Designing a nanobody against an ArsR/SmtB family metalloregulator

An arginine on a helix marked this site, with five side chains of the starting nanobody gathered around it. It belonged to the target, a metalloregulator of the ArsR/SmtB family of transcription factors. All structures and outcomes described here were predicted by a model, and none was measured in an experiment.

The target sequence was: MGALTDRERAHETARFLKVLANENRLMVLCSLNDGELTVGALHQRVPLSQSALSQHLAVLRREGFVITRREAQTIYYRIAEPRVHQLMPVVCDLFSDPT

The starting nanobody was: QVQLQESGGGSVQAGGSLTLSCAASGYTFEDLYFGWFRQAPGKENEGVAAIGRFRFFTTYADSVKGRFTISRDNAKDTVYLRMNSLKPEDTAIYYCASWEIDLDTDRVEYYWGQGTQVTVSS

Predicted structure:
């Protein structure tokens, strides 16, 4: 099972974009552009309750966009998906405040 | 309902290899995400590897990257974890898991296998 069909590729691409089409998840991913962050650091940057942030992080993790690592008692989130790594700097910069 | 059954666990010497299998039933296999999780004695459950629909993405815990490979065979409704260069620290009960993500509600729904023991002796 090597290459995807054109239809399967379009389906997966549409799913990928659908995950990104959420303002809260976009803020999380833009916050992670420059490296990994703890949940606490993310909470400082994304204006959500802890439970709402946790829910969006679960979606991102289970869609494969982010992964965690544990160091002692601390959990770090980072972008794991290569396509998200490539896309998010462009998206976040493109829709920045106009100059 | 999704049902998952692990097999392929056992005992092996350090440096050895094992391949775990997870047979899935009760659903459309290709629509599901899959992962392997493990729990060592006295430790919390940790994610080991995950694979997306149509094998479009894979992720690995840093501790297993380069040594473990997750794969899926949609024709056989089976997910695999090939474990190479095994270390005593890899000793744990390994669980197959599957999930669905509803992007309209942002809910993740999990299904779990019973687990299979892997023991790596030095």
């Amino acid at each position: 099972m090597g290459a995807l069909t054109d239809r399967e590729r379009a389906h997966e691409t549409a799913r990928f974009l659908k995950v990104l089409a959420n303002e809260n998840r976009l803020m999380v991913l833009c916050s992670l552009n420059d490296g990994e962050l703890t949940v606490g650091a993310l909470h400082q940057r994304v204006p959500l309750s802890q439970s709402a942030l946790s829910q969006h992080l679960a979606v991102l993790r289970r869609e494969g966009f982010v992964i965690t690592r544990r160091e002692a008692q601390t959990i770090y989130y980072r972008i794991a998906e290569p396509r998200v790594h490539q896309l998010m700097p462009v998206v976040c910069d493109l829709f920045s405040d106009p100059t | 309902q999704v049902q998952l059954q692990e097999s392929g666990g056992g005992s092996v010497q350090a440096g050895g290899s094992l391949t775990l299998s997870c047979a899935a039933s009760g659903y459309t296999f290709e629509d599901l995400y899959f992962g392997w999780f493990r729990q060592a004695p006295g430790k919390e459950n940790e994610g080991v590897a995950a694979i997306g629909r149509f094998r479009f993405f894979t992720t690995y815990a840093d501790s297993v990257k380069g040594r473990f490979t997750i794969s899926r065979d949609n024709a056989k409704d089976t997910v695999y974890l090939r474990m190479n260069s095994l270390k005593p620290e890899d000793t744990a009960i390994y669980y197959c898991a599957s999930w669905e993500i509803d992007l309209d509600t942002d809910r993740v729904e999990y299904y779990w296998g019973q687990g299979t023991q892997v023991t790596v002796s030095s």

Numbering ran sequentially along each chain, without an antibody scheme. That arginine was the target's Arg62. Each variant was made from, and compared with, the best design so far, called the template.

The first variant changed tyrosine 110 to asparagine in the binder's CDR3 loop, and predicted binding was reduced. Tyr110 had lain against the target's Arg62 and hydrogen-bonded to it. The variant could not be placed reliably, but asparagine was probably too short to do the same.

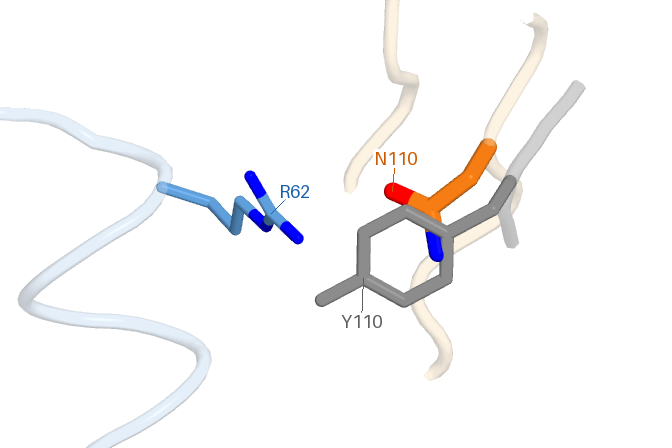
Tyrosine 110 to asparagine beside Arg62, with the old side chain gray, the new one orange and the target blue. In every panel, a dashed line is a polar contact in that particular model; the description keeps to bonds found in a majority of the models.

Phenylalanine 57 to isoleucine in CDR2, with isoleucine 101 to valine and tyrosine 110 to glutamate in CDR3, left predicted binding essentially unchanged. Ile57 gave up most of the ring's contact with the target's Glu63 and Gly64, Val101 kept its predecessor's contacts, and Glu110 formed a salt bridge with the target's Arg62. Gains and losses may have cancelled, and the template stayed.

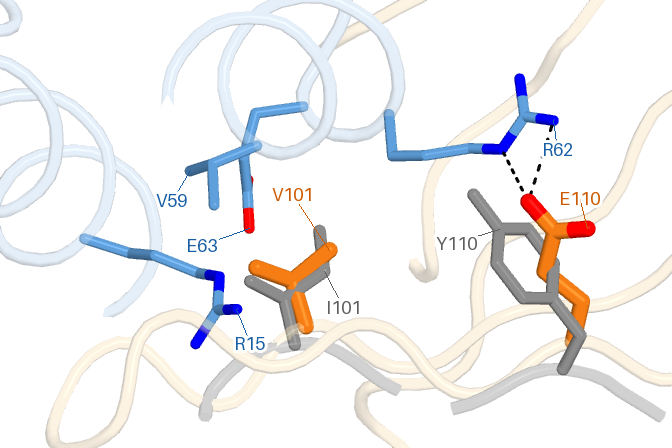
Isoleucine 101 to valine and tyrosine 110 to glutamate, with target Arg15, Val59, Arg62 and Glu63.

Glycine 52 to tyrosine, in CDR2, was favored by the calculation. Glycine had made no consistent contact, whereas the ring rested on the target's Glu63 and Gly64, plausibly filling empty space at the helix end. The binder's Phe57 shifted from target Glu63 to Pro82, and its Tyr110 lost the hydrogen bond to Arg62. This variant became the template.

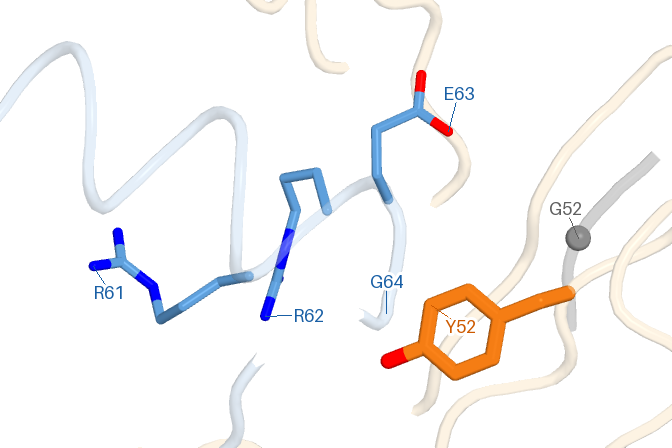
Glycine 52 to tyrosine, with target Arg61 through Gly64.

Changing tyrosine 52 to isoleucine and phenylalanine 56 to lysine, both in CDR2, sharply reduced predicted binding. The first ring had covered the target's Glu63 and Gly64, the second its hydrophobic Met1 and Leu4. No dependable complex emerged, and either lost ring could have been responsible.

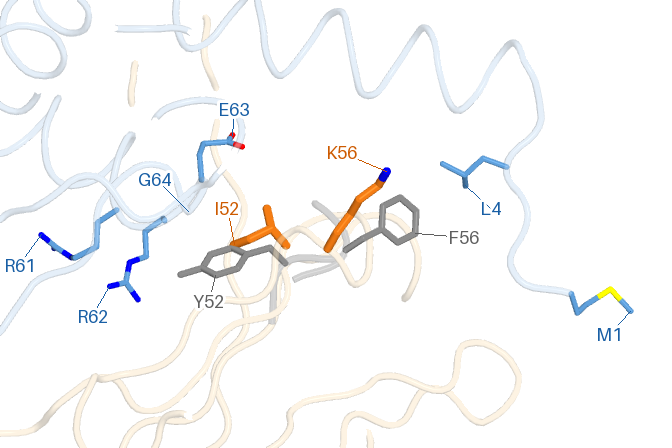
Tyrosine 52 to isoleucine and phenylalanine 56 to lysine, with target Met1, Leu4, Glu63 and Gly64.

Arginine 55 to glutamine in CDR2, with threonine 105 to isoleucine and tyrosine 110 to serine in CDR3, was strongly disfavored. In the template, Arg55 had formed a salt bridge with target Glu63, Thr105 had bonded through its backbone to target Gln55, and Tyr110 had covered Arg62. The new arrangement was uncertain, and no single mutation could be blamed.

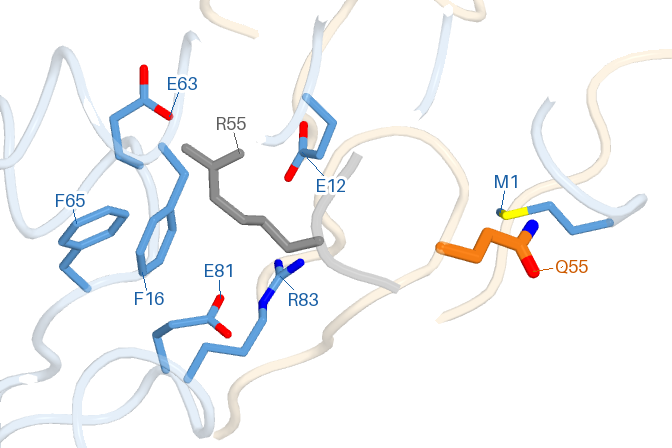
Arginine 55 to glutamine, overlaid on the template's pose, near target Glu12, Glu63 and Arg83.

With phenylalanine 54 to isoleucine in CDR2, plus aspartate 104 to leucine and valine 108 to isoleucine in CDR3, predicted binding fell steeply. Phe54 had touched target Glu12, Asp104 had paired with target Lys18, and Val108 had nestled against target Ala58, Val59 and Arg62. A lost charge pair or crowding at the helix was plausible, though no trustworthy structure showed either.

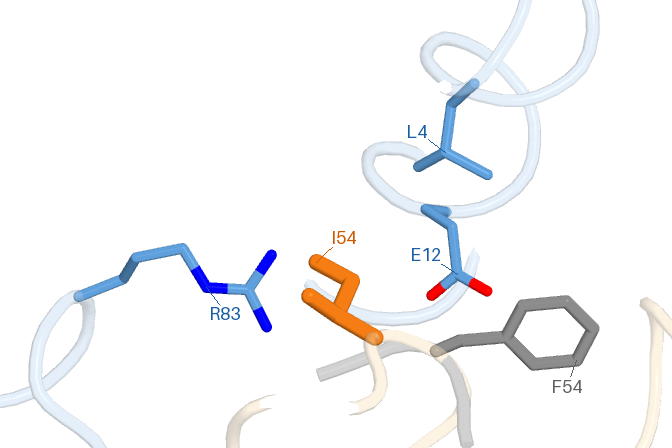
Phenylalanine 54 to isoleucine, with target Leu4, Glu12 and Arg83.

Isoleucine 101 to alanine and leucine 103 to tryptophan together greatly reduced predicted binding. These CDR3 residues had covered neighboring target patches: Val59, Arg62 and Glu63 for the first, and Arg15, Lys18 and Val19 for the second. Alanine may have left a gap, or tryptophan may not have fitted.

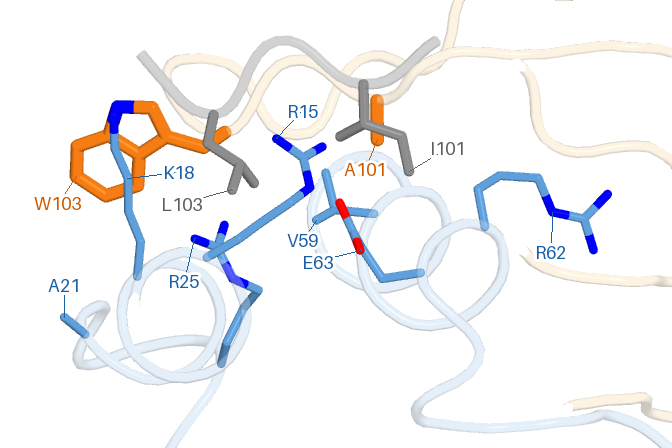
Isoleucine 101 to alanine and leucine 103 to tryptophan, overlaid on the template's pose, near target Arg15, Lys18, Val59 and Arg62.

Tyrosine 110 to lysine was heavily disfavored by the calculation. It replaced a ring lying on the target's Arg62 with a positive charge, and no clear binding geometry remained. Repulsion was a reasonable inference, since glutamate had been tolerated here, albeit alongside other mutations.

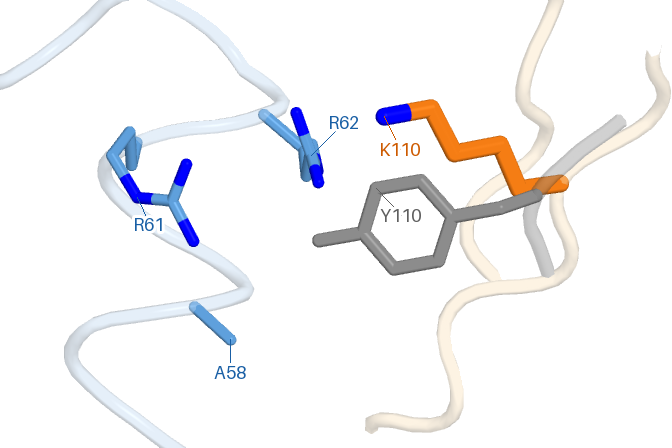
Tyrosine 110 to lysine, with target Ala58, Arg61 and Arg62.

Mutating tryptophan 99 to phenylalanine in CDR3 cut predicted binding severely. Tryptophan had both pressed against the target's Arg62 and hydrogen-bonded to its backbone. Phenylalanine offered a smaller ring and no donor, which suggested that aromatic character alone was insufficient.

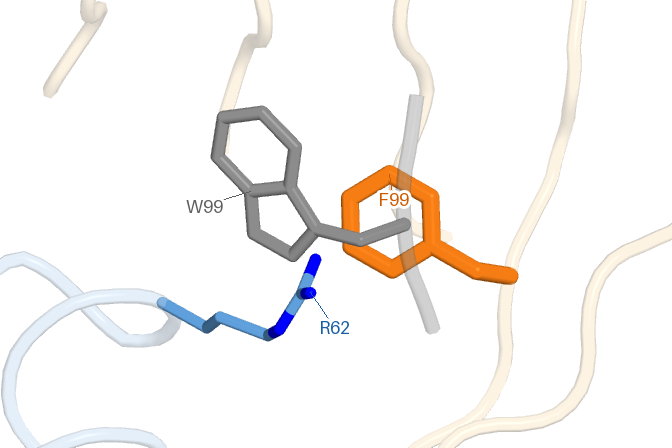
Tryptophan 99 to phenylalanine, with target Arg62.

For phenylalanine 57 to lysine, predicted binding was reduced. The ring had lain across the target's loop residues Gly64, Glu81 and Pro82. Lysine gained a hydrogen bond to the Gly64 backbone and a salt bridge with Glu81, but left Pro82, while the binder's Phe56 lost target Leu4. The polar gains apparently did not repay the lost packing.

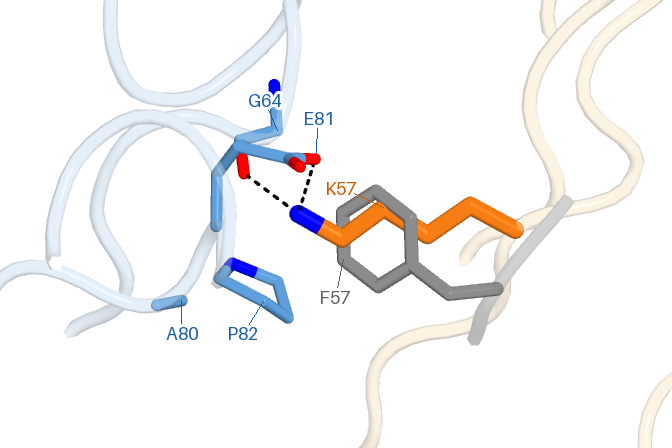
Phenylalanine 57 to lysine, with target Gly64, Ala80, Glu81 and Pro82.

Isoleucine 101 to proline was strongly disfavored. The backbone of Ile101 had hydrogen-bonded to the target's Arg15. Proline, with its constrained backbone and missing amide hydrogen, may have distorted this stretch of CDR3, although the modelled complex was too uncertain to tell.

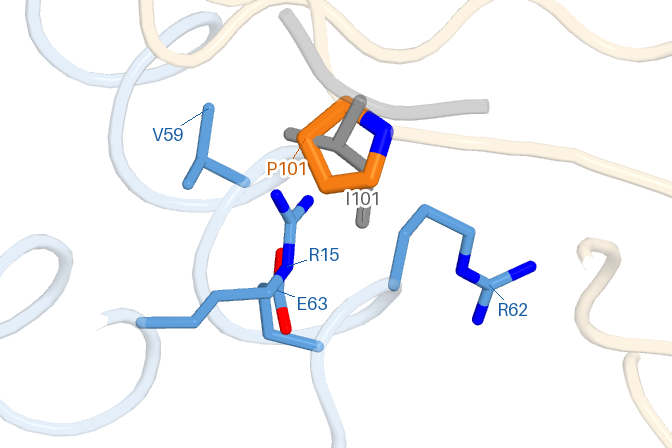
Isoleucine 101 to proline, overlaid on the template's pose, with target Arg15, Val59, Arg62 and Glu63.

Aspartate 106 to isoleucine, also in CDR3, brought a large drop in predicted binding. Aspartate had made a salt bridge with the target's Arg25 and a backbone hydrogen bond to its Gln55. A hydrocarbon side chain could not balance that arginine's charge, which probably explained the loss.

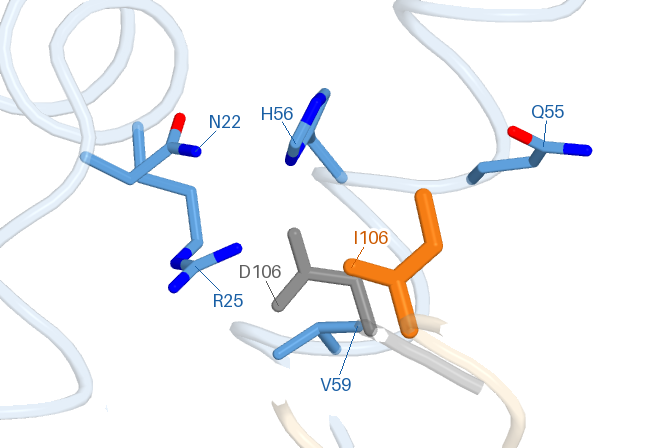
Aspartate 106 to isoleucine, with target Arg25, Gln55 and His56.

Pairing tyrosine 33 to asparagine in CDR1 with leucine 103 to isoleucine left predicted binding much reduced. Tyr33 had touched and hydrogen-bonded to target Glu63, while Leu103 had fitted against target Arg15, Lys18 and Val19. Branching nearer the backbone may have spoiled that fit, but the two effects were not separated.

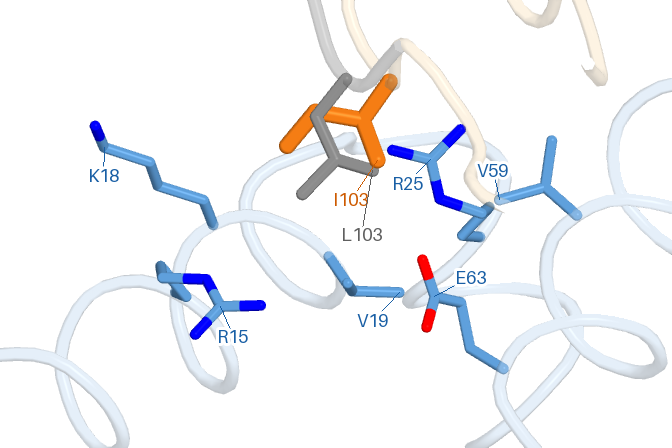
Leucine 103 to isoleucine, with target Arg15, Lys18 and Val19.

Another variant combined tyrosine 33 to glutamine, threonine 59 to isoleucine in CDR2, and isoleucine 101 to glutamine, and the calculation disfavored it by a wide margin. The original residues had met the target at Glu63, at Ile67 and around Val59, respectively. A polar amide perhaps suited the Val59 patch poorly, but without a reliable structure the cause stayed open.

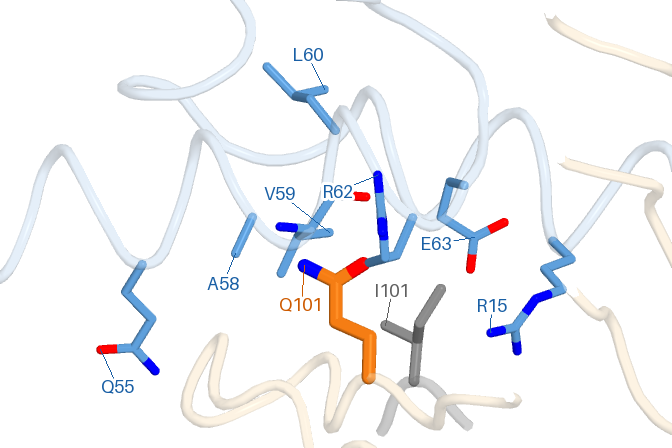
Isoleucine 101 to glutamine, overlaid on the template's pose, near target Arg15, Val59, Arg62 and Glu63.

With phenylalanine 54 to leucine and isoleucine 101 to valine, predicted binding improved. Leu54 reached the target's Leu4 as well as Glu12, and the binder's Arg53 gained a salt bridge with that glutamate. Val101 preserved the contacts of isoleucine. The visible changes lay in CDR2, but neither mutation was tested alone, and both entered the template.

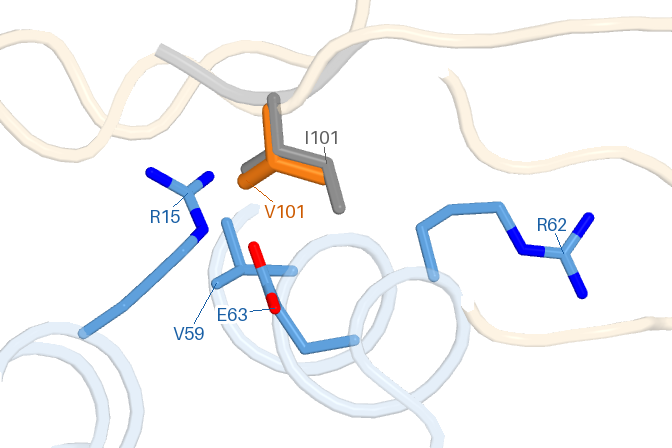
Isoleucine 101 to valine, with target Arg15, Val59, Arg62 and Glu63.

Tyrosine 33 to serine, arginine 55 to serine and phenylalanine 57 to arginine were together favored. Arg57 lay along the target's Gly64 and Glu81, hydrogen-bonding to the backbone of the first and forming a salt bridge with the second, despite target Arg83 nearby. The serines surrendered bonds to target Arg15, Glu12 and Glu63. Since lysine at 57 had made similar bonds and been disfavored, the contacts did not fully explain the gain. All three mutations were carried forward.

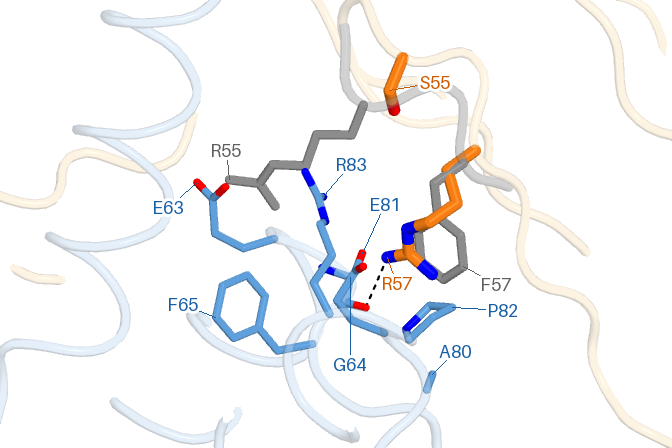
Phenylalanine 57 to arginine and arginine 55 to serine, with target Glu63, Gly64, Glu81 and Arg83.

Arginine 53 to glutamate and arginine 57 to histidine in CDR2, with aspartate 106 to serine, greatly reduced predicted binding. Their salt bridges to the target's Glu12, Glu81 and Arg25 all disappeared, as did the bonds from binder Asp104 and Thr105 to target Lys18 and Gln55. A new hydrogen bond from Glu53 to target His11, and contact between His57 and target Pro82, seemed too little compensation.

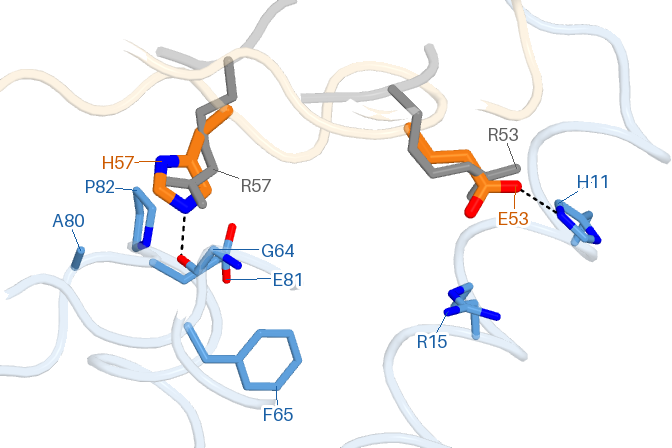
Arginine 53 to glutamate and arginine 57 to histidine, with target His11, Arg15, Gly64, Glu81 and Pro82.

The best design therefore carried Ser33, Tyr52, Leu54, Ser55, Arg57 and Val101. Its predicted binding was much improved over the start, and its interface was modelled with moderate confidence.

Its sequence was: QVQLQESGGGSVQAGGSLTLSCAASGYTFEDLSFGWFRQAPGKENEGVAAIYRLSFRTTYADSVKGRFTISRDNAKDTVYLRMNSLKPEDTAIYYCASWEVDLDTDRVEYYWGQGTQVTVSS

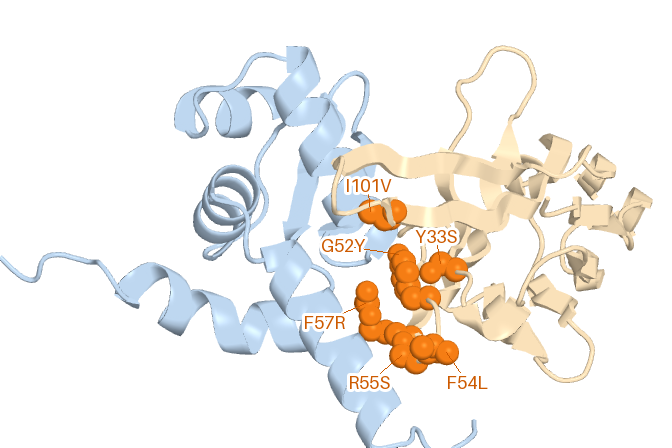
The final complex, with the target pale blue, the binder pale orange and the side chains that differ from the start as orange spheres.

The predictions favored a binder whose CDR3 surrounded the target's Arg62, with tryptophan at 99, tyrosine at 110 and compact hydrophobic residues at 101 and 108. They retained leucine at 103 against target Val19, and aspartates at 104 and 106 facing target Lys18 and Arg25. In CDR2 they favored tyrosine at 52 over the helix end and, on evidence from combined mutations, leucine at 54 and arginines at 53 and 57 facing target Glu12 and Glu81.

The clearest things to avoid, each disfavored on its own, were phenylalanine at 99, proline at 101, isoleucine at 106, asparagine or lysine at 110, and lysine at 57. That lysine showed that a new salt bridge did not by itself guarantee better predicted binding.